# Side-chain swaps in an antibody against a Streptomyces MbtH family protein

The surface covered by this antibody Fv ran from the N-terminal loop of its target, an MbtH family protein from Streptomyces, across a strand and neighbouring loops to one face of a helix.

Target sequence: MSTHPFEDRDGTYHVLVNAENQHSLWPTRITLPAGWEVALRDQSRDRCLEFIEKNWTDMRPKTLSTSSH

Starting antibody: VH: QVQLVQSGGEVKKPGASVKVSCKASGYTFRIYGISWVRQAPGQGLEWMGWIIPINGNTNYEQKFQGRVTMTTDTSTGTAYMELRSLTSDDTAVYYCARGMVPFLGVPFPSYDQVWGQGTTVTVSS VL: DIQLTQSPDSLAVSLGERATINCKSSQSLLYSPLNDNALAWYQQKPGQPPKLLIYWNSYRASGVPDRFSGSGSGTDFTLTISSLQAEDVAVYYCQQYYSTPLTFGGGTKVDIK

Predicted starting complex, target first:
């Protein structure tokens, strides 16, 4: 029984970003999904999570959030 | 060690509101989603909604839309769930739970690796 | 919304025997970017929060004994306890996280016969 690629503490990962400025951890051995770009390439899990914490910000105008009612 | 510690049980009257807190520790709070799940006595698990602390984005189950507000305080690492206009049908144990690391796709993220101990809310006249 | 139907509602199994719990989804849970099914299994004992057993249908969470396994694909999923132990008496839930709203199965109570 192996660990899922997203839960491997010793694995290597990318950080991906989409057009909505959403971020994702991504195992380096999995094919990149369409619509996402590499923002940080081939780093440790911890460094990728630190990158996400630092760089994922909500840049959208407040008026877009009013659609949720 | 990853921990979620919830506020104590509450007794409320119909029509009141309740706000349950969920204090997180042992991990990077901002980047993991928090789910809220409730369980009425003798019943199954019911997903209420989800919040990502990093930007405050929420997704509520439709039955709670308009009655629930989920928020976070990233400075203290605490998540909150407020449920308004309580009825006896809202009597349940309320759980917070932490999802997986940030992951693309919809929904994101959703299986819950770590759960709080639960907060019993009793709504009685 | 995706409905999950668990069967049976309850079962009694002798110690050391196999317990089999089914979860049927109203839609495919295959998440194509990973080629994994977006399904989890939880164990809940009285007075305790749920505990994650299986995620992505077939991966055991940390600390979960090898006797627990998940199988199936698409819409039909199975949790198997290969040799039931006394501490496995609990209610078991499946959950889909393919799309919002996230939904749980109705639960399966497992007892010792």
């Amino acid at each position: 029984m192996s660990t899922h690629p997203f839960e491997d503490r010793d694995g290597t990962y990318h950080v991906l970003v989409n057009a909505e400025n959403q971020h994702s951890l991504w195992p380096t051995r999995i094919t990149l999904p369409a619509g996402w770009e590499v923002a940080l390439r081939d780093q440790s899990r911890d460094r990728c999570l630190e990158f996400i914490e630092k760089n994922w910000t909500d840049m959208r105008p407040k008026t877009l959030s009013t659609s949720s009612h | 060690q990853v921990q979620l510690v919830q506020s104590g049980g509450e007794v409320k009257k119909p029509g009141a509101s309740v706000k349950v807190s969920c204090k997180a520790s042992g991990y990077t709070f901002r980047i993991y989603g928090i789910s809220w799940v409730r369980q009425a006595p003798g019943q199954g698990l019911e997903w209420m909604g989800w919040i990502i602390p990093i930007n405050g984005n929420t997704n509520y189950e439709q039955k709670f839309q308009g009655r629930v507000t989920m928020t976070t305080d990233t400075s203290t690492g605490t998540a909150y769930m407020e449920l308004r206009s309580l009825t006896s049908d809202d009597t349940a144990v309320y759980y917070c739970a932490r999802g997986m690391v940030p992951f693309l796709g919809v929904p994101f993220p959703s299986y819950d690796q770590v759960w709080g101990q639960g907060t019993t809310v009793t709504v009685s006249s | 919304d995706i409905q999950l139907t668990q069967s049976p509602d309850s079962l009694a199994v002798s110690l050391g025997e196999r317990a089999t719990i089914n979860c049927k989804s109203s839609q495919s849970l295959l998440y194509s970017p990973l080629n994994d099914n977006a399904l989890a299994w939880y164990q809940q004992k009285p007075g305790q929060p749920p505990k994650l057993l299986i995620y992505w249908n077939s991966y055991r969470a940390s600390g979960v004994p090898d006797r627990f396994s998940g199988s199936g694909s698409g819409t039909d999923f199975t949790l198997t306890i290969s040799s039931l132990q006394a501490e496995d008496v609990a209610v078991y839930y499946c959950q889909q996280y393919y799309s919002t709203p996230l939904t749980f199965g109705g639960g399966t109570k497992v007892d010792i016969k």

Residues are numbered sequentially along each chain, not by an antibody scheme. Heavy-chain CDR-H3 lay against target Phe6, Glu7 and the strand from Ser24 to Trp26. CDR-H1 met the target helix at Leu49, Ile52 and Glu53, while the light chain gathered around target His4.

All structures and changes in binding were computed, not measured. Each mutant was made from the parent sequence, the best design so far, and its swaps were kept only if predicted binding improved.

## Heavy-chain Phe103Val + light-chain Tyr31Trp

Once heavy-chain Phe103Val + light-chain Tyr31Trp were in the sequence, predicted affinity was higher. Valine packed against target Phe6 and Trp26 as phenylalanine had, so those contacts did not require a ring. Tryptophan grazed target Phe6, where tyrosine had made no lasting contact. Either swap could have helped, and both entered the parent sequence.

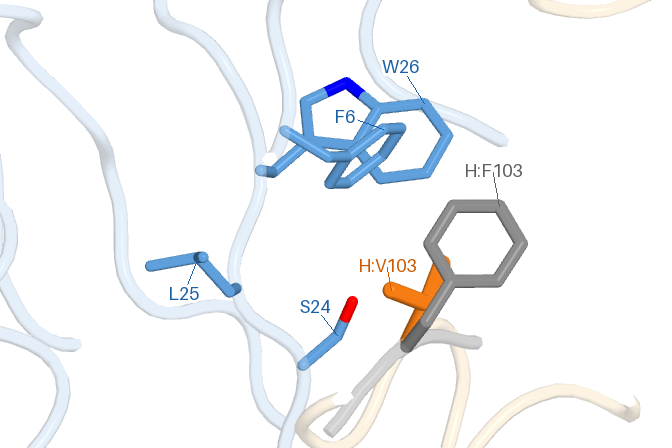
Heavy-chain Phe103Val is shown with the old side chain gray, the new one orange, and target Phe6, Ser24, Leu25 and Trp26 blue. In every panel, a dashed line is a polar contact in that particular model; only those that persist from model to model count as bonds in the text.

## Heavy-chain Pro102Val + Tyr111Glu

Given heavy-chain Pro102Val + Tyr111Glu, the model expected greatly improved binding. Valine only brushed the target strand, giving up proline's backbone hydrogen bond to target Leu25 and its packing on target Trp56. Glutamate replaced tyrosine's hydrogen bond to target Glu7 with one from its backbone, despite bringing like charges together.

These changes hardly explained the gain, but the loop may have settled differently. Heavy-chain Phe108 now reached target Phe6, and heavy-chain Ser110 and light-chain Tyr55 hydrogen-bonded to target Glu7 in place of heavy-chain Gln113. This mutant became the parent sequence.

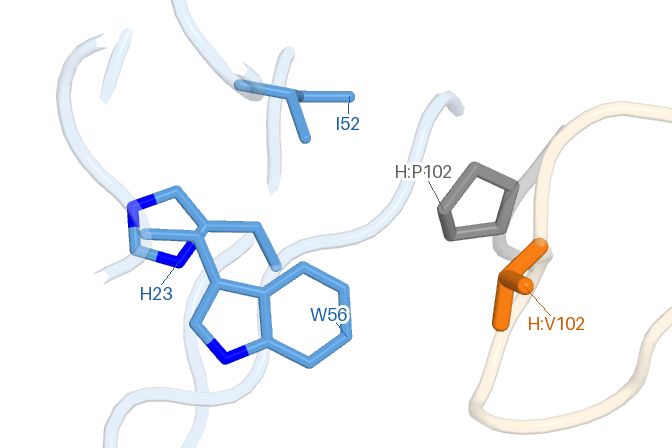
Heavy-chain Pro102Val is shown with target His23, Ile52 and Trp56.

## Heavy-chain Leu104Gly + light-chain Tyr55Lys

Compared with the parent sequence, heavy-chain Leu104Gly + light-chain Tyr55Lys produced far looser predicted binding. Leucine had nestled among target Trp26, Pro33 and Trp36, its backbone hydrogen-bonded to target Ser24; glycine kept none of this. Lysine formed a salt bridge with target Glu7 but lost tyrosine's packing on target His4. The charge pair probably could not repay the lost nonpolar contact.

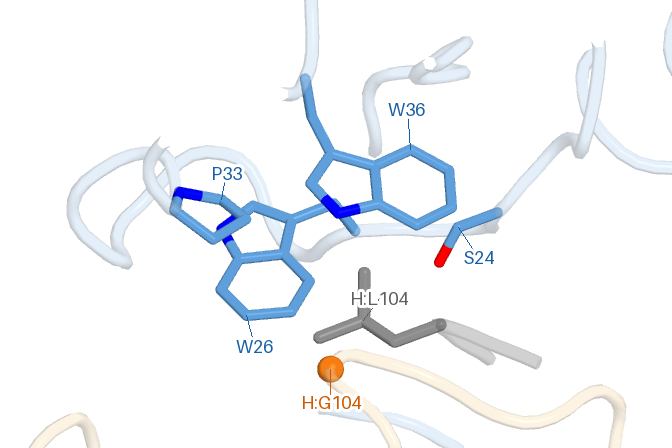
Heavy-chain Leu104Gly is shown with target Ser24, Trp26, Pro33 and Trp36.

## Heavy-chain Glu111Tyr + light-chain Trp31Tyr

Engineered into the parent sequence, heavy-chain Glu111Tyr + light-chain Trp31Tyr greatly loosened modelled binding. Both swaps restored starting residues. Heavy-chain Tyr111 hydrogen-bonded to target Glu7, but light-chain Tyr31 and heavy-chain Phe108 failed to pack against target Phe6. At least one of the reversed swaps evidently mattered, perhaps by helping to cover that ring.

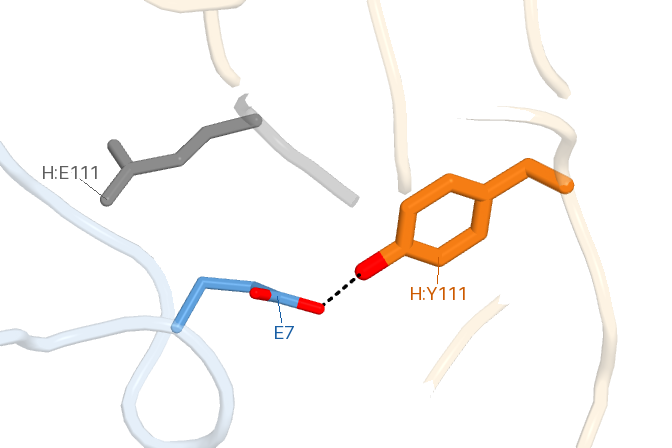
Heavy-chain Glu111Tyr is shown with target Glu7, the old binder laid onto the new pose.

## Heavy-chain Leu104Ile + light-chain Tyr59Gln

With heavy-chain Leu104Ile + light-chain Tyr59Gln in place, predicted affinity was lower. Isoleucine, which branches nearer the backbone, kept leucine's contacts except that with target Pro33. Glutamine only skimmed target Ser2 and His4, where tyrosine had lain along Ser2 to His4, and light-chain Asp36 lost its hydrogen bond to target His4. Poorer fit at either site could have been responsible.

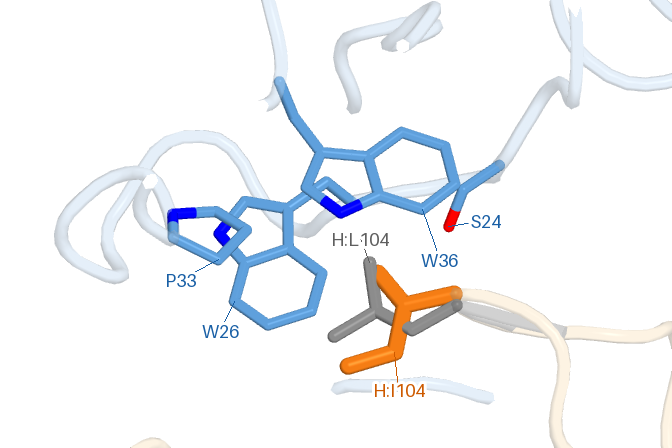
Heavy-chain Leu104Ile is shown with target Ser24, Trp26, Pro33 and Trp36.

## Heavy-chain Ile54Leu + Ser110Asp

Given heavy-chain Ile54Leu + Ser110Asp, the model expected sharply diminished binding. Leucine rested on target Trp56 as isoleucine had. Aspartate, however, replaced serine's hydrogen bond to target Glu7 with a nearby negative charge. Exchanging a hydrogen-bond donor for a repelling carboxylate seemed the likelier cause.

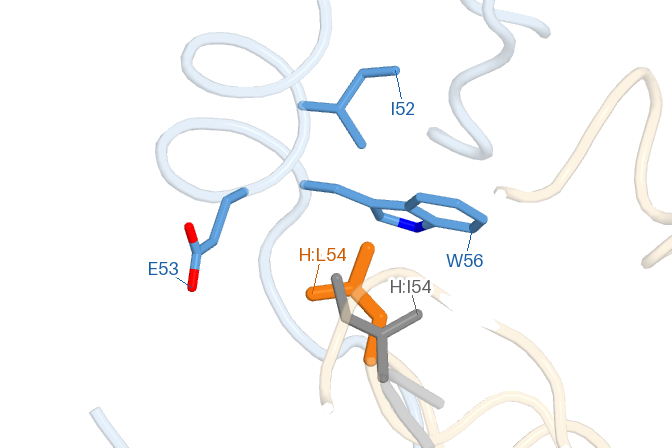
Heavy-chain Ile54Leu is shown with target Ile52, Glu53 and Trp56.

## Heavy-chain Tyr32Val + Leu104Pro

Heavy-chain Tyr32Val + Leu104Pro produced far looser predicted binding than the parent sequence. Tyrosine had only grazed target Leu49, whereas leucine had sat against target Trp26, Pro33 and Trp36. The mutant could not be placed reliably on the target, so no new contacts could explain the result. Proline restricts the backbone and lacks an amide hydrogen, which may have disturbed the bond to target Ser24.

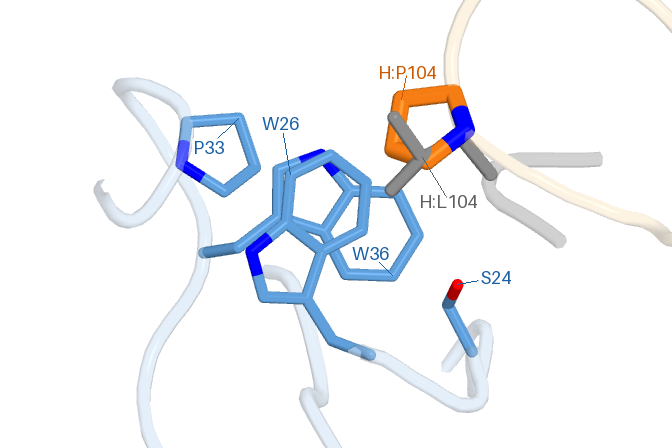
Heavy-chain Leu104Pro is shown with target Ser24, Trp26, Pro33 and Trp36.

## Heavy-chain Tyr32Lys + Ser110Val

Built into the parent sequence, heavy-chain Tyr32Lys + Ser110Val greatly weakened computed binding. Lysine lost tyrosine's faint touch on target Leu49. Valine lay against target Glu7 but had no hydroxyl to bond with it, and heavy-chain Met100 lost contact with target Phe6 and Glu7. As with aspartate, the missing serine hydrogen bond was a plausible cost.

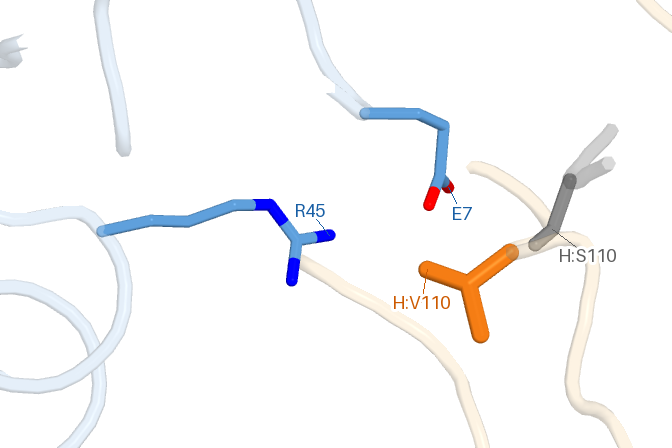
Heavy-chain Ser110Val is shown with target Glu7 and Arg45.

## Heavy-chain Phe108Leu + light-chain Trp56Ile

Once heavy-chain Phe108Leu + light-chain Trp56Ile were introduced, predicted affinity was much lower. Both aromatic residues had packed against target Phe6, and neither replacement did. Isoleucine still touched target His4 but could not supply tryptophan's hydrogen bond. Light-chain Trp31 also left target Phe6, and light-chain Asp36 released target His4, suggesting that these contacts supported one another.

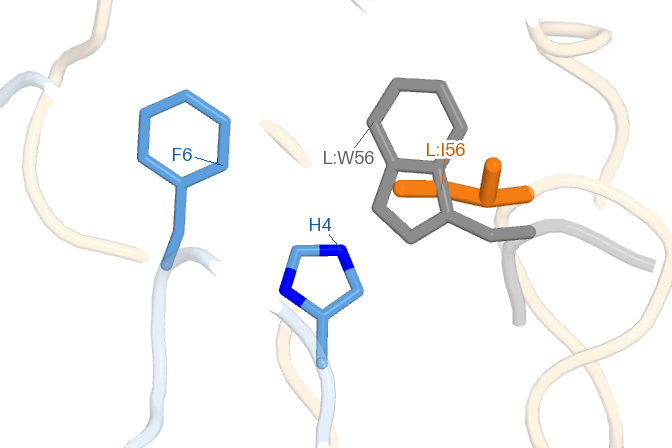
Light-chain Trp56Ile is shown with target His4 and Phe6.

## Heavy-chain Arg30Leu + Ile31Leu

Given heavy-chain Arg30Leu + Ile31Leu, the model expected essentially unaltered binding. Arginine's hydrogen bond to the backbone of target Glu53 disappeared, while heavy-chain Leu31 kept the packing on target Leu49 and Glu53 and added Ile52. Either the bond was worth little or the new packing offset it. The parent sequence was retained.

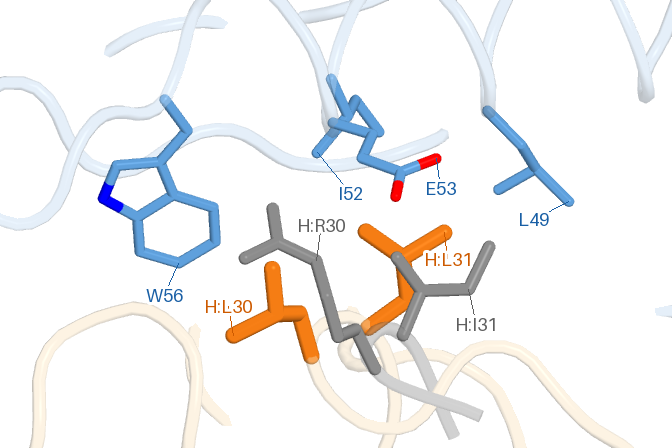
Heavy-chain Arg30Leu + Ile31Leu are shown with target Leu49, Ile52, Glu53 and Trp56.

## Heavy-chain Leu104Phe + Pro109Ile

Relative to the parent sequence, heavy-chain Leu104Phe + Pro109Ile produced much looser modelled binding. Phenylalanine kept leucine's partners, and isoleucine, like proline, scarcely reached target Glu7. The losses lay elsewhere: heavy-chain Phe108 left target Phe6, and heavy-chain Glu111 and light-chain Tyr55 lost their hydrogen bonds to target Glu7. Added bulk or the loss of proline's rigidity may have reshaped the loop.

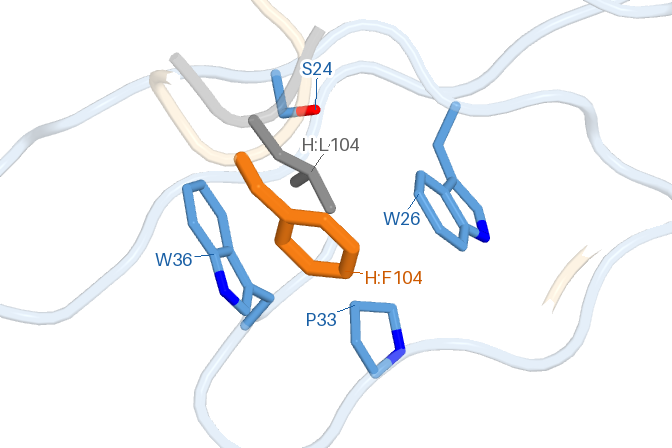
Heavy-chain Leu104Phe is shown with target Ser24, Trp26, Pro33 and Trp36.

## Heavy-chain Arg30Asp + Val101Tyr

Engineered into the parent sequence, heavy-chain Arg30Asp + Val101Tyr greatly loosened predicted binding. Aspartate put a negative charge beside target Glu53, where arginine had bonded. Tyrosine kept valine's contact with target Leu49, added Leu25 and Arg45, and hydrogen-bonded to the backbone of target Phe6, but light-chain Tyr55 lost its bond to target Glu7. Since losing the arginine had been tolerated before, repulsion or tyrosine's bulk seemed more likely at fault.

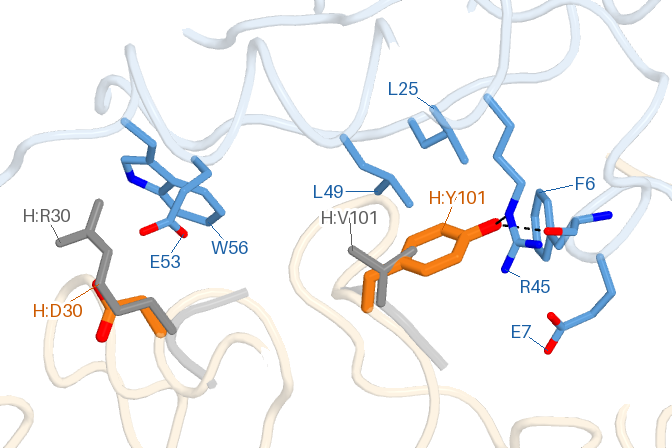
Heavy-chain Arg30Asp + Val101Tyr are shown with target Phe6, Glu7, Leu25, Arg45, Leu49 and Glu53.

## Heavy-chain Thr28Asn + light-chain Tyr55Asn

With heavy-chain Thr28Asn + light-chain Tyr55Asn in the sequence, predicted affinity was about unchanged. Heavy-chain Asn28 met target Glu53 as threonine had. Light-chain Asn55 gave up tyrosine's packing on target His4 and hydrogen bond to target Glu7, suggesting that these were dispensable. Neither swap was kept.

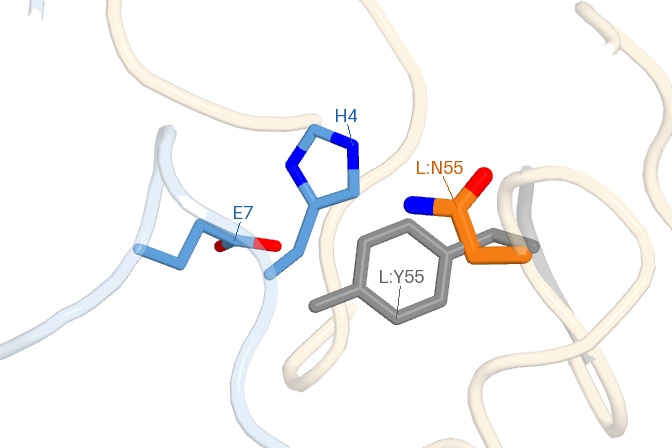
Light-chain Tyr55Asn is shown with target His4 and Glu7.

## Heavy-chain Ser110Asp + light-chain Pro33Lys

Given heavy-chain Ser110Asp + light-chain Pro33Lys, the model expected greatly diminished binding. Lysine kept proline's contact with target Trp26, reached target Ile30 and Pro33, and hydrogen-bonded to target Thr31. Aspartate again faced target Glu7 with a like charge instead of a hydrogen bond. Its poor showing with different companions made it the stronger suspect.

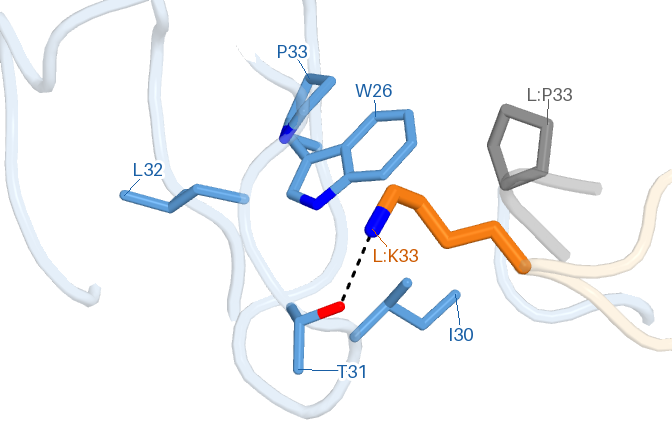
Light-chain Pro33Lys is shown with target Trp26, Ile30, Thr31, Leu32 and Pro33.

## Light-chain Tyr59His + Arg60Phe

Compared with the parent sequence, light-chain Tyr59His + Arg60Phe produced roughly equivalent predicted binding. Histidine kept tyrosine's packing on target His4 but not on Ser2 or Thr3. Phenylalanine, like arginine, only brushed the target's N-terminus. Light-chain Asp36 lost its bond to target His4 without evident cost, so this edge appeared forgiving. The parent sequence stood.

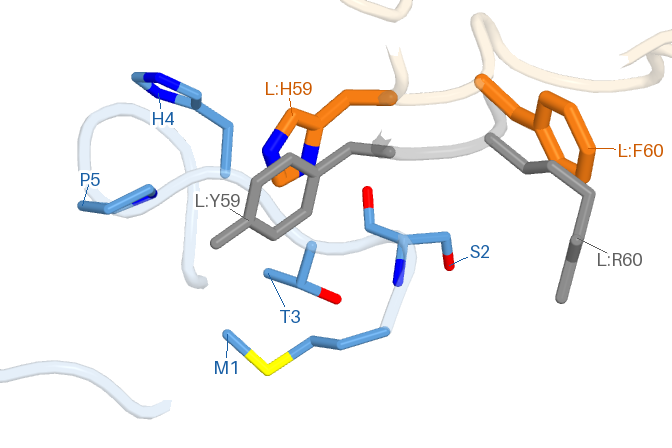
Light-chain Tyr59His + Arg60Phe are shown with target Met1 through Pro5.

## Heavy-chain Ile54Phe + Leu104Phe

Placed in the parent sequence, heavy-chain Ile54Phe + Leu104Phe greatly weakened modelled binding. Both rings kept their predecessors' packing partners, but the antibody shifted and heavy-chain Phe104 lacked the backbone bond to target Ser24. Heavy-chain Val102 gained bonds to the target strand, while heavy-chain Met100 and Phe108 left target Phe6 and heavy-chain Val101 left target Leu49. The larger side chains may have fitted only by displacing their neighbours.

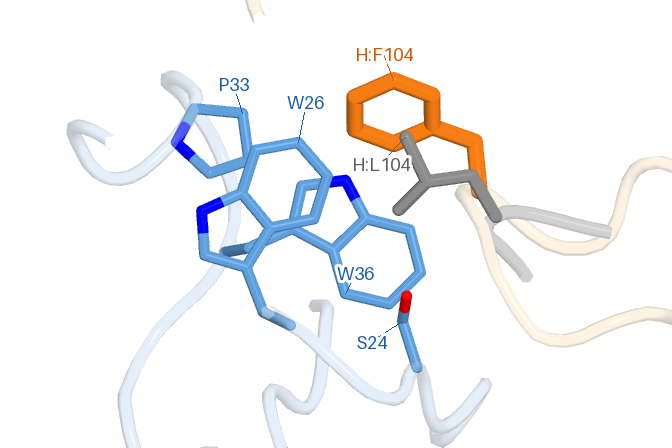
Heavy-chain Leu104Phe is shown with target Ser24, Trp26, Pro33 and Trp36.

## Heavy-chain Ile31Leu + Ile54Trp

Once heavy-chain Ile31Leu + Ile54Trp were in the sequence, predicted affinity was far lower. Tryptophan kept isoleucine's contact with target Trp56, but leucine merely skimmed target Leu49, Ile52 and Glu53. The same leucine had packed there in an earlier, tolerated mutant, so the bulky tryptophan may have held the antibody off the helix.

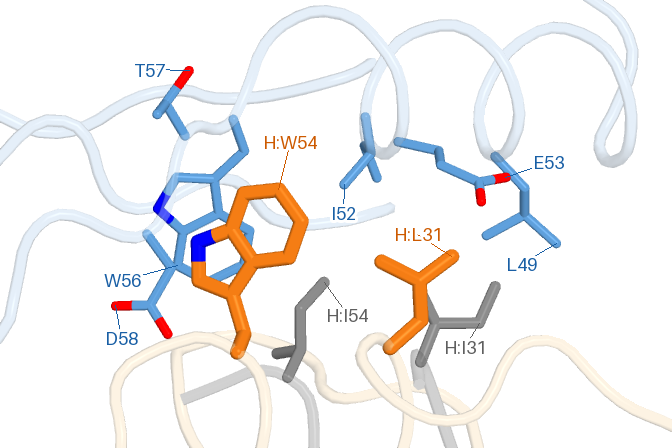
Heavy-chain Ile31Leu + Ile54Trp are shown with target Leu49, Ile52, Glu53 and Trp56 through Asp58.

## What this target wants from a binder

The best design was the second mutant, carrying heavy-chain Pro102Val + Phe103Val + Tyr111Glu and light-chain Tyr31Trp. It had a confidently modelled interface and far better predicted binding than the starting antibody.

Final antibody: VH: QVQLVQSGGEVKKPGASVKVSCKASGYTFRIYGISWVRQAPGQGLEWMGWIIPINGNTNYEQKFQGRVTMTTDTSTGTAYMELRSLTSDDTAVYYCARGMVVVLGVPFPSEDQVWGQGTTVTVSS VL: DIQLTQSPDSLAVSLGERATINCKSSQSLLWSPLNDNALAWYQQKPGQPPKLLIYWNSYRASGVPDRFSGSGSGTDFTLTISSLQAEDVAVYYCQQYYSTPLTFGGGTKVDIK

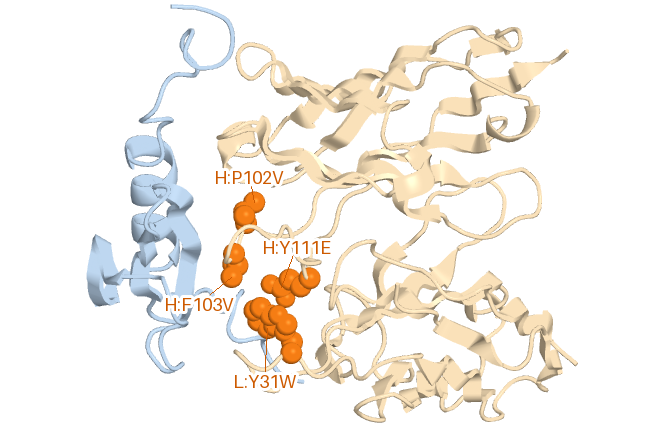
The final complex is shown with the target pale blue, the binder pale orange and the side chains that differ from the start as orange spheres.

Because swaps came in pairs, preferences at single positions remained inferences. The predictions favored leucine at heavy-chain 104, fitted against target Trp26, Pro33 and Trp36 with its backbone bonded to target Ser24. They favored aromatic cover for target Phe6 from heavy-chain Phe108 and light-chain Trp31 and Trp56, the last also bonding to target His4. Beside target Glu7, they favored a small hydrogen-bond donor, serine, at heavy-chain 110, although glutamate was accommodated at heavy-chain 111, where it bonded through its backbone. Against target Leu49 and Trp56, they favored compact nonpolar residues, heavy-chain Val101 and Ile54.

The predictions tolerated some changes at heavy-chain 28, 30 and 31 and light-chain 55, 59 and 60. They disfavored shrinking, enlarging or reshaping heavy-chain Leu104, replacing the rings of heavy-chain Phe108 and light-chain Trp56, placing aspartate at heavy-chain 30 or 110, and adding bulk at heavy-chain 54 or 101, even when it brought new contacts.